# Substitutions at a nanobody interface with a diatom fibronectin type-III domain

## Target and binding site

The target is a fibronectin type-III domain-containing protein from the diatom *Phaeodactylum tricornutum*; the sequence shown may be one domain of it. The binder is a nanobody of 122 residues. No binding has been measured here: the structures, and the effect of every substitution, are model predictions alone. Both chains are numbered sequentially as shown.

Target sequence: MSVPKAPTLNFIEASETTIVVEFDPSSDAGVSYILQWKDHSQPWSAASTKTIRASSGKTKAEAEPLEPGTTYCVRLMVRDASGQDGEPSPQLVLDTEQVGCTPKADKACCILL

Starting nanobody: EVQLQASGGGLVQAGGSLRLSCAASGSVKITRNGAWYRQSPGKERELVAKSIGGETEYADSVKGRFTISNDAAKNTVDLQMNSLKPEDTAVYYCNAYALKPEPDVIHVKKVWGQGTQVTVSS

Co-folded model of the target and the binder:
Amino acid sequence: MSVPKAPTLNFIEASETTIVVEFDPSSDAGVSYILQWKDHSQPWSAASTKTIRASSGKTKAEAEPLEPGTTYCVRLMVRDASGQDGEPSPQLVLDTEQVGCTPKADKACCILL
Amino acid sequence: EVQLQASGGGLVQAGGSLRLSCAASGSVKITRNGAWYRQSPGKERELVAKSIGGETEYADSVKGRFTISNDAAKNTVDLQMNSLKPEDTAVYYCNAYALKPEPDVIHVKKVWGQGTQVTVSS
């Protein structure tokens, strides 16, 4: 039987070492949400994973720890009660912040790169 | 490369108000995530305000006076500045995360606008 398609991830923010996303959990009982992320250059088979506990509404999830200034792909999977994985969400592709480009980090940000 | 257009700066007397706007073209959608920074001569760029998923964060020096907002219809990130002080004088820069969706992939990229000068006279 078909597993529900994973909800689309909404981008929230990125730091040097984190990417935060958000999704609306389905109402289906017994499903698990699995956040997956990888370096852009690696296959999904090498991805890091994290099981996300859904809240009653919008649910935040965080990919961490990440390398600064690095391109990551992030997606969500749904696993049903029988352990079957559904079609993943569309992946997000984005960069983490570079070290030294935050106001807290001291120096002029590399805005004009 | 995609850039944002920052506008709304100018000269204003202390106690006055200005509204800065940071716009992108209609072919690029700005997320609800954006920020305004400012830089005074001889100083490093500092965060003024940012919006993260609809939640806002402000520098202590501007809390209660400045409001960041997103206007989806105009595809802008705005900064309403009230009760302006001479120490608010700076070049203001905006950034936002822009989305470029494709089949099965959504590209997310932080883009910056050029600065707009704000000068607050005493």
């Amino acid at each position: 039987m078909s597993v529900p398609k994973a909800p689309t991830l909404n981008f929230i923010e990125a730091s040097e070492t984190t990417i935060v996303v958000e999704f609306d959990p389905s109402s289906d009982a017994g499903v698990s949400y699995i956040l997956q992320w990888k370096d852009h250059s690696q296959p999904w088979s090498a991805a890091s994973t994290k099981t996300i506990r859904a809240s009653s509404g919008k649910t935040k999830a965080e990919a961490e720890p990440l390398e600064p200034g690095t391109t990551y792909c992030v997606r969500l999977m749904v696993r049903d009660a029988s352990g079957q994985d559904g079609e993943p969400s569309p992946q997000l592709v984005l960069d983490t912040e570079q070290v030294g480009c935050t106001p807290k980090a001291d120096k002029a940000c590399c805005i004009l790169l | 490369e995609v850039q944002l257009q920052a506008s709304g700066g100018g000269l204003v007397q202390a106690g006055g108000s200005l509204r800065l706007s940071c716009a992108a073209s209609g072919s690029v959608k700005i997320t609800r995530n954006g920020a305004w920074y400012r830089q005074s001569p001889g100083k490093e760029r500092e965060l003024v305000a940012k919006s993260i998923g609809g939640e806002t964060e402000y520098a202590d020096s501007v809390k209660g006076r400045f409001t960041i907002s997103n206007d989806a219809a105009k595809n802008t990130v705005d900064l309403q500045m009230n009760s302006l002080k001479p120490e608010d004088t700076a070049v203001y820069y905006c950034n936002a995360y822009a989305l470029k969706p494709e089949p099965d992939v959504i590209h997310v990229k932080k883009v910056w606008g050029q600065g707009t000068q704000v000068t607050v006279s005493s």

The site combines two target strands, Phe11 to Ala14 and Gln91 to Asp95, with nearby loops that include Pro90, Glu97, Pro103 and the tail from Cys110 to Leu113. It offers greasy side chains (Phe11, Ile12, Leu92, Val93, Leu94), exposed strand backbone, and acidic groups at Glu13 and Glu97.

In the starting model, CDR3 of the binder does most of the work. Binder residues Asp104, Ile106 and Val108 pair backbone to backbone with the target strand at Gln91 and Val93. The side chain of Val108 rests on Phe11 and Leu94, and that of Ile106 on Pro90 and Leu92. Tyr97 covers Phe11 and hydrogen-bonds to Glu97, which also forms a salt bridge with Lys110. From CDR1, the Asn33 side chain hydrogen-bonds to the backbone of Ile12; from CDR2, Ile52 touches Ile12 and Glu13. This design is the first reference. Each mutant below is compared with the reference current at that point.

## Tyr97Phe, Ile106Gly and Val108Leu

Binding to the target after Tyr97Phe, Ile106Gly and Val108Leu is predicted to be greatly reduced. All three substitutions fall in CDR3, where the reference residues cover Phe11, Pro90, Leu92 and Leu94 and where Tyr97 bonds to Glu97. The model finds no dependable placement for the mutant, so its new contacts cannot be read. One likely factor is that glycine has no side chain to cover Pro90 and Leu92, but the three effects are not separated. The reference stays.

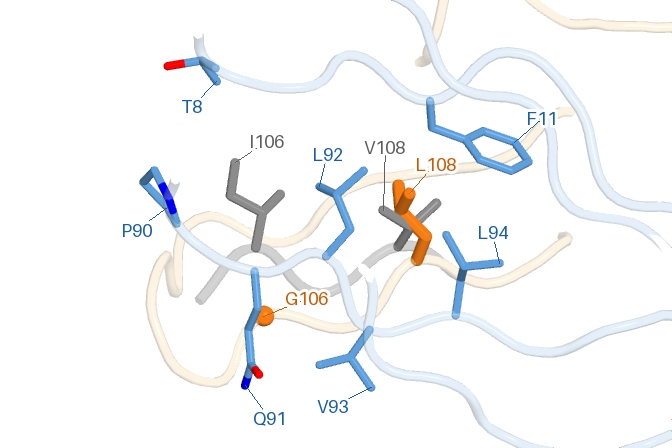
Close-up of Val108Leu and Ile106Gly, with the old side chains in gray, the new ones in orange, and target residues including Phe11, Pro90, Leu92 and Leu94 in blue. Each close-up shows one of several predicted models, with close polar atoms joined by dashes; a bond that most other predictions lack is treated as absent in the text.

## Glu55Ser and Tyr97Leu

With Glu55Ser and Tyr97Leu in place, predicted binding falls. Glu55, in CDR2, only grazes the target's Lys60, and Ser55 has no lasting contact. In CDR3, Leu97 keeps just a marginal touch on Phe11 and Glu97, where Tyr97 had packing and a hydrogen bond. The binder shifts, and Thr31 newly packs against Phe11. Leucine cannot hydrogen-bond through its side chain, which may explain part of the loss. The reference is unchanged.

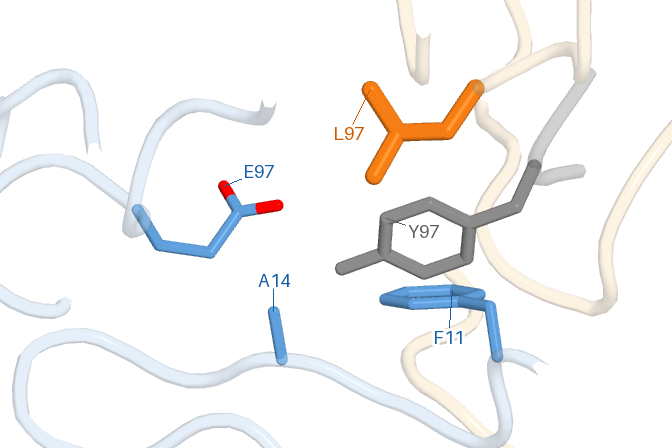
Close-up of Tyr97Leu, with the target's Phe11, Ala14 and Glu97.

## Tyr97Arg and His107Tyr

Following Tyr97Arg and His107Tyr, this binder is predicted to bind the target more tightly. Arg97 still packs on Phe11, but it now forms a salt bridge with the target's Glu97 and its side chain hydrogen-bonds to the backbone of Asp95. Tyr107 packs on Val93, which His107 only brushed. The pose also shifts. A positive charge facing an acidic residue plausibly helps, though the pair is tested together and the credit stays shared. Both substitutions are carried forward in the new reference.

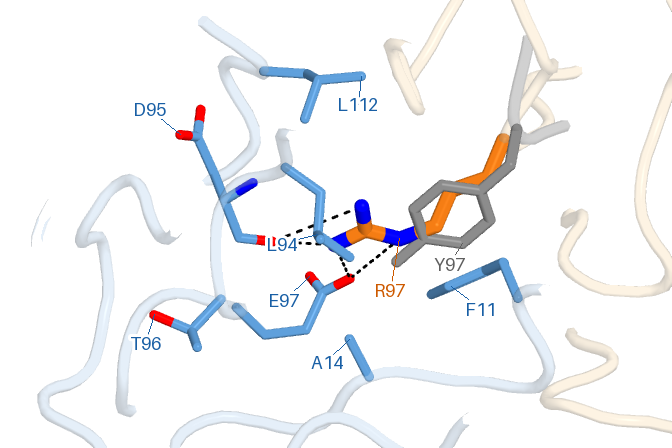
Close-up of Tyr97Arg, with target residues including Phe11, Asp95 and Glu97.

## Gly53Lys, Lys110Asp and Val111Phe

With Gly53Lys, Lys110Asp and Val111Phe, this binder is predicted to grip the target much worse. In CDR2, Lys53 gains a salt bridge with the target's Glu13. In CDR3, Asp110 gives up the salt bridge with Glu97 and packs on Leu113 instead, while residue 111 has no steady contact before or after. As the pose moves, Trp112 gains packing on Ile111, but the side-chain hydrogen bonds of Asn33 and Arg97 to target backbone disappear, as does Ile52's packing on Glu13. Placing a negative charge near Glu97 is a probable contributor. The reference stays as it was.

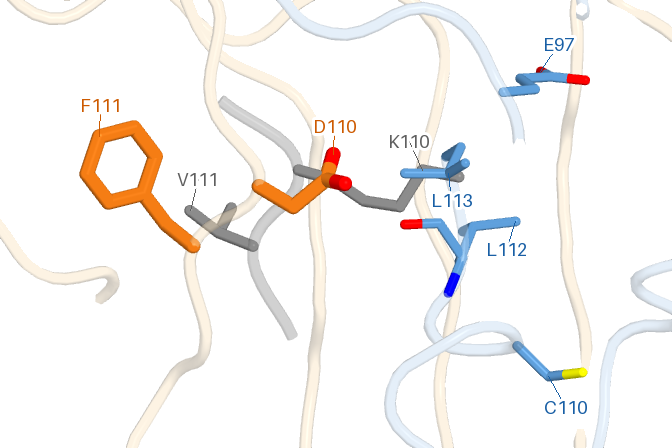
Close-up of Lys110Asp and Val111Phe, with the target's Glu97, Cys110, Leu112 and Leu113.

## Thr31Ser and Lys109Asn

Applied to the reference, Thr31Ser and Lys109Asn together are predicted to disfavor binding. Ser31, in CDR1, still packs on the target's Phe11 as Thr31 does, and residue 109, in CDR3, lacks a steady contact in either form. The pose shifts, but the listed contacts do not account for the loss. The reference is kept.

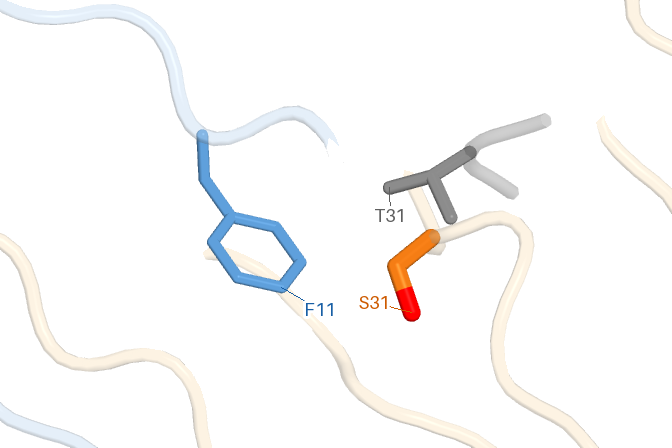
Close-up of Thr31Ser, with the target's Phe11.

## Gly53Ser, Asp104Glu and Val108Arg

The binder with Gly53Ser, Asp104Glu and Val108Arg should, by prediction, bind the target far less avidly than the reference. Gly53 only skims Ile12 and Glu13, and Asp104 contributes a backbone pairing with Gln91. Val108 does more, combining backbone pairing to Val93 with side-chain packing on Phe11 and Leu94. The mutant's pose is too uncertain to show what replaces these contacts. A large charged arginine seems a poor match for that greasy patch, although three substitutions share the result. The reference is retained.

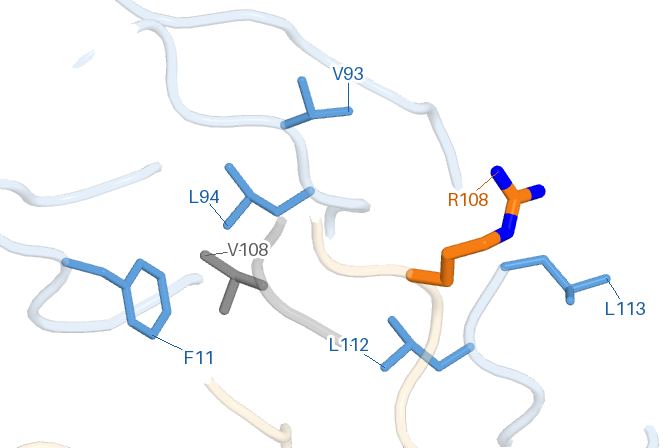
Close-up of Val108Arg, the variant laid onto the earlier design's pose, with target residues including Phe11, Val93 and Leu94.

## Asn33Phe and Lys109Met

Binding to the target after Asn33Phe and Lys109Met is predicted to be greatly reduced. In the reference, Asn33 packs on the target's Glu13 and its side chain hydrogen-bonds to the backbone of Ile12. Phe33 holds no steady contact, and the pose shifts. Residue 109 makes no lasting contact in either form. Phenylalanine lacks the polar group needed for the lost hydrogen bond, a reasonable partial explanation. The reference does not change.

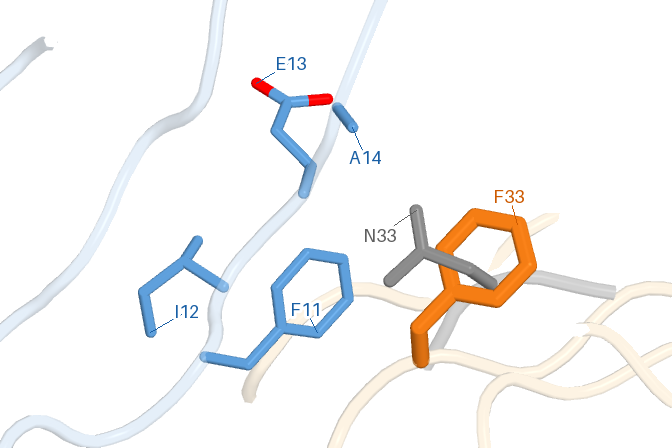
Close-up of Asn33Phe, with the target's Phe11, Ile12, Glu13 and Ala14.

## Tyr107Trp and Val108Arg

With Tyr107Trp and Val108Arg in place, predicted binding falls by a wide margin. These neighbors in CDR3 normally cover Val93 on one side and Phe11 with Leu94 on the other. The model does not settle on a trustworthy arrangement for the mutant. Arginine's charge in a greasy setting again offers a plausible reason, but Trp107 changes at the same time. The reference remains.

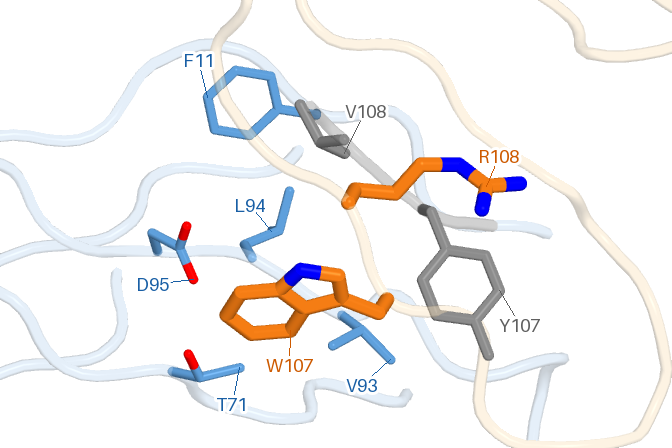
Close-up of Val108Arg and Tyr107Trp, with target residues including Phe11, Val93 and Leu94.

## Gly53Phe, Ile106Leu and Tyr107Trp

Following Gly53Phe, Ile106Leu and Tyr107Trp, this binder is predicted to bind the target less tightly. Phe53 gains packing on the target's Ile12. Leu106 keeps its backbone pairing and its packing on Leu92 while adding Pro90, and Trp107 packs on Val93 as Tyr107 does. Every listed contact at these positions is kept or extended, so the contacts leave the loss unexplained. The reference carries on unaltered.

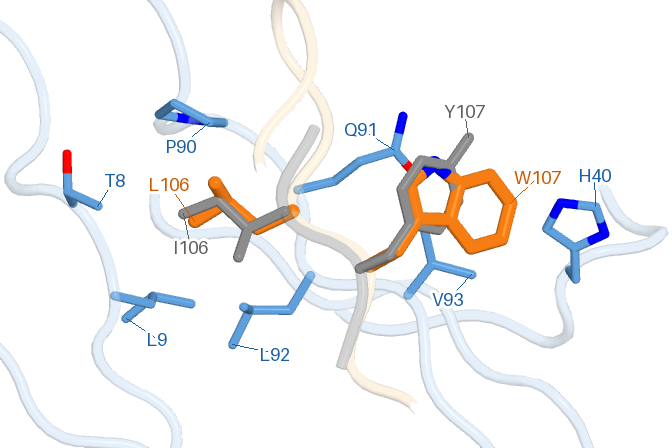
Close-up of Ile106Leu and Tyr107Trp, with target residues including Pro90, Gln91, Leu92 and Val93.

## Asn33Arg, Gly53Met and Tyr107Trp

With Asn33Arg, Gly53Met and Tyr107Trp, this binder is predicted to grip the target worse. Arg33 forms a salt bridge with the target's Glu97 but gives up Asn33's hydrogen bond to the Ile12 backbone and its packing on Glu13. Met53 packs on Ile12, Trp107 stays on Val93, and framework residues Arg45 and Trp112 gain contact with Ile111. Glu97 already has two positive partners in the reference, Arg97 and Lys110, so a third may add little. The reference holds.

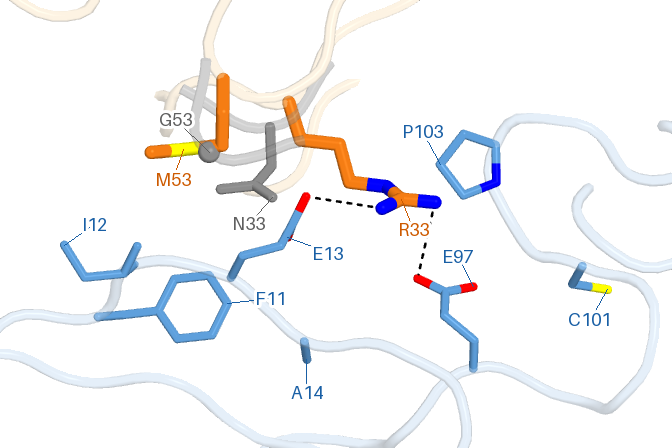
Close-up of Asn33Arg and Gly53Met, with target residues including Ile12, Glu13 and Glu97.

## Asn33Ser, Arg97Glu and Val108Pro

Applied to the reference, Asn33Ser, Arg97Glu and Val108Pro are predicted to disfavor binding strongly. The substitutions touch three anchors: Asn33 at Ile12 and Glu13, Arg97 at Phe11, Asp95 and Glu97, and Val108 at Phe11, Leu94 and Val93. No reliable pose emerges for the mutant. The binder's new Glu97 would bring negative charge toward the target's own Glu97, a likely source of repulsion, but the shares of the three cannot be told apart. The reference stands.

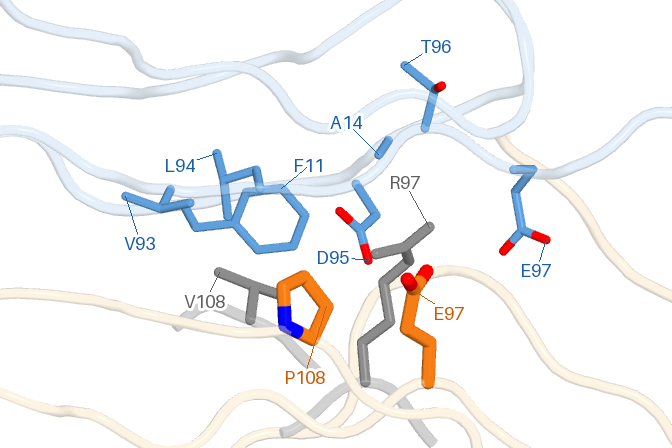
Close-up of Arg97Glu and Val108Pro, with target residues including Phe11, Val93, Asp95 and Glu97.

## Arg97Lys and Val105Phe

The binder with Arg97Lys and Val105Phe should, by prediction, bind the target less avidly than the reference. Lys97 keeps the packing on Phe11 and the salt bridge with the target's Glu97, but loses the hydrogen bond to the Asp95 backbone. Phe105 packs on Gln91 and Val93 just as Val105 does. The missing hydrogen bond may explain some of the loss, with the larger Phe105 not excluded. The reference is unchanged.

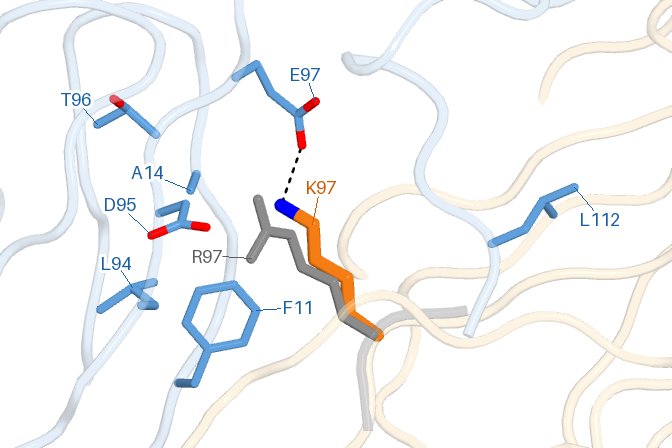
Close-up of Arg97Lys, with target residues including Phe11, Asp95 and Glu97.

## Asn33Tyr and Ile106Val

Binding to the target after Asn33Tyr and Ile106Val is predicted to be reduced. Tyr33 merely grazes the target's Glu97 and no longer reaches Ile12 or Glu13 as Asn33 does. Val106 retains both the backbone pairing with Gln91 and Val93 and the packing on Leu92. Elsewhere, Ile52 loses Glu13 and Arg97 loses its hydrogen bond to the Asp95 backbone. The bulkier tyrosine may disturb these neighbors, though Ile106Val is not ruled out. The reference stays in place.

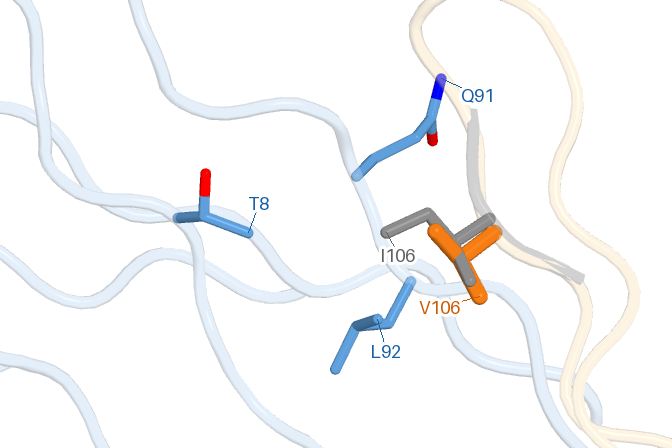
Close-up of Ile106Val, with the target's Thr8, Gln91 and Leu92.

## Val108Arg and Lys110Pro

With Val108Arg and Lys110Pro in place, predicted binding falls sharply. Val108 supplies greasy contact with Phe11 and Leu94, and Lys110 the salt bridge with the target's Glu97. The mutant has no well-defined pose. Proline carries no charge and so cannot keep that salt bridge, one probable cost alongside the arginine. The reference persists.

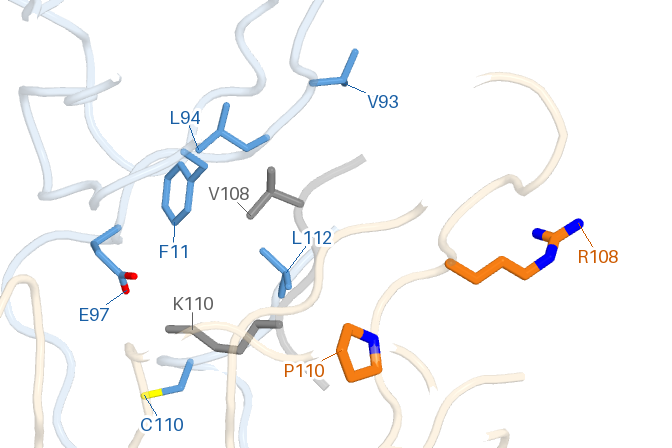
Close-up of Val108Arg and Lys110Pro, the variant laid onto the earlier design's pose, with target residues including Phe11, Leu94 and Glu97.

## Ile106Thr, Tyr107Val and Val108Trp

Following Ile106Thr, Tyr107Val and Val108Trp, this binder is predicted to bind the target much less tightly. Three consecutive CDR3 residues change, the ones that cover Leu92, Val93, and Phe11 with Leu94. The predicted placement is too unsure to assign new contacts. Threonine is more polar than isoleucine and tryptophan much larger than valine, so either may suit its pocket poorly. The reference is kept.

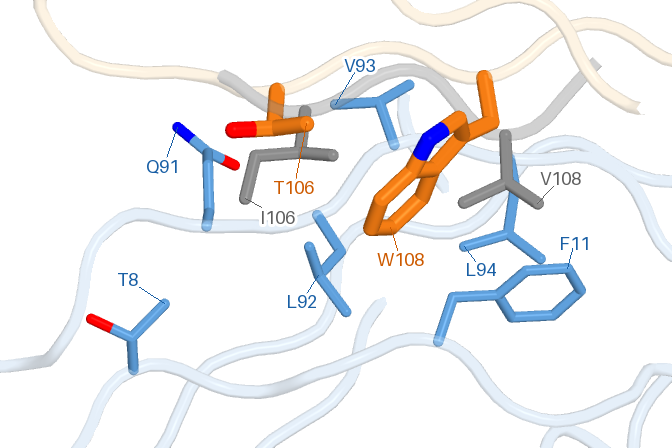
Close-up of Ile106Thr and Val108Trp, with target residues including Phe11, Leu92, Val93 and Leu94.

## Ile52Val, Tyr107Met and Val108Ile

With Ile52Val, Tyr107Met and Val108Ile, this binder is predicted to grip the target better. Val52, in CDR2, still packs on Glu13, and Met107 still packs on Val93. Ile108 keeps its backbone pairing with Val93 and its hold on Phe11, but its side chain now meets Leu92 rather than Leu94. Val105 loses its packing on Val93. All three new side chains remain nonpolar, in keeping with the surface, yet the contacts barely change and do not show where the gain arises. All three are carried forward in the new reference.

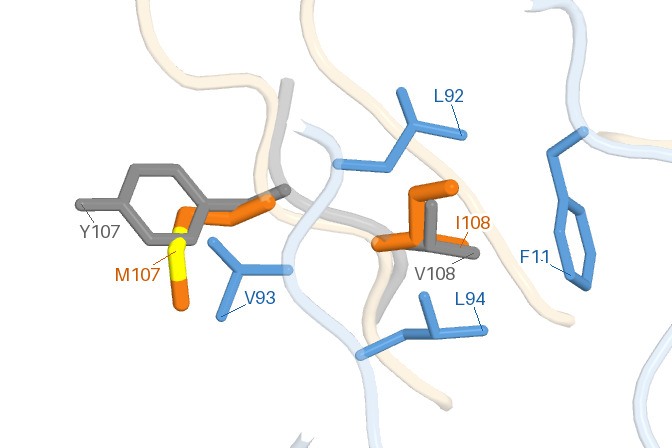
Close-up of Val108Ile and Tyr107Met, with the target's Phe11, Leu92, Val93 and Leu94.

## Arg32Gly, Arg97Tyr and Val105Thr

Applied to the reference, Arg32Gly, Arg97Tyr and Val105Thr are predicted to disfavor binding. Tyr97 keeps only the packing on Phe11, losing both the salt bridge with Glu97 and the hydrogen bond to the Asp95 backbone. Thr105 gains a hydrogen bond to Gln91 and packing on Val93. Residue 32, in CDR1, has no steady contact in either form. The pose shifts, with Arg45 reaching Pro103 and Thr31 leaving Phe11. The lost charge pairing probably matters. The reference remains in force.

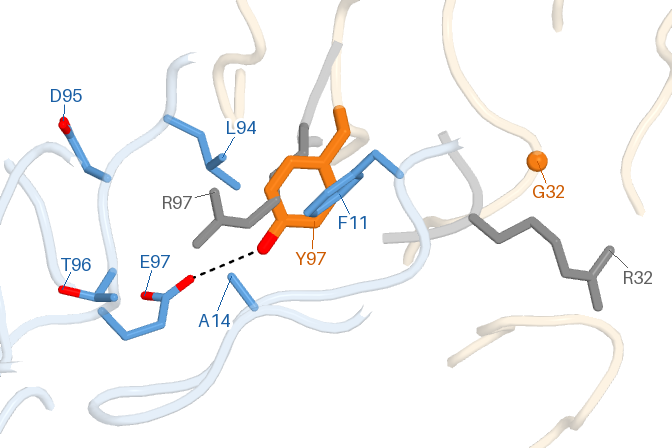
Close-up of Arg97Tyr and Arg32Gly, with target residues including Phe11, Asp95 and Glu97.

## Arg97Tyr and Val105Thr

The binder with Arg97Tyr and Val105Thr should, by prediction, bind the target less avidly than the reference. With Arg32 left intact, Tyr97 packs on Phe11 and hydrogen-bonds to Glu97, and Thr105 again bonds to Gln91 and packs on Val93. Thr31 still loses Phe11 as the pose shifts. The loss therefore does not depend on Arg32Gly. An uncharged tyrosine cannot replace the salt bridge, which may outweigh the gains at residue 105. The reference is retained.

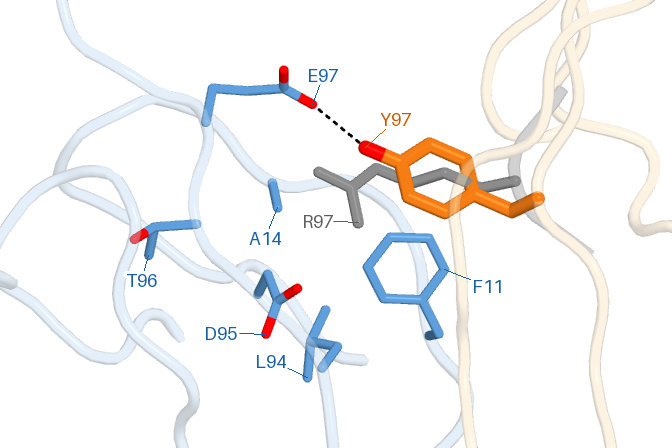
Close-up of Arg97Tyr, with target residues including Phe11, Asp95 and Glu97.

## The best design

The overall best is the reference carrying Ile52Val, Tyr97Arg, His107Met and Val108Ile relative to the start. It is predicted to bind far better than the starting nanobody, and its modelled interface is confident.

Final nanobody: EVQLQASGGGLVQAGGSLRLSCAASGSVKITRNGAWYRQSPGKERELVAKSVGGETEYADSVKGRFTISNDAAKNTVDLQMNSLKPEDTAVYYCNARALKPEPDVIMIKKVWGQGTQVTVSS

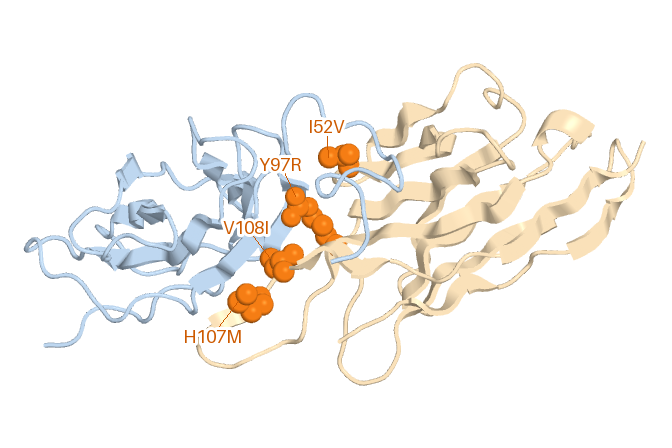
The whole final complex, with the target in pale blue, the binder in pale orange, and the side chains that differ from the start as orange spheres.

## What this target wants from a binder

The predictions favor a CDR3 that pairs with the target strand at Gln91 and Val93 while presenting nonpolar side chains. At binder position 108, a mid-sized aliphatic residue, valine or isoleucine, suits Phe11 and its leucine neighbors. Arginine there accompanies a large loss in three different combinations, and tryptophan and proline also appear in much weaker mutants. Isoleucine is the best choice seen at 106: glycine and threonine accompany large losses, while leucine and valine keep the contacts but appear in weaker mutants. At 107, tyrosine and then methionine occur in improved designs, whereas tryptophan never does.

Around the target's Glu97, the predictions favor positive charge. Arginine at binder position 97 is preferred over tyrosine, lysine or leucine, and glutamate is best avoided. Lysine at 110 supports it; aspartate and proline there both accompany large losses.

At position 33, asparagine is favored for its side-chain hydrogen bond to the Ile12 backbone. Phenylalanine, arginine, tyrosine and serine all occur in weaker mutants. At 52, a small aliphatic side chain is enough to rest on Glu13. Glycine at 53 is the safer choice, since added contacts there never coincide with a gain.

Most of these substitutions are tested in groups, so the preferences at single positions remain provisional. Extra contacts alone are also a weak guide, as several mutants gain them and are still predicted to bind less well.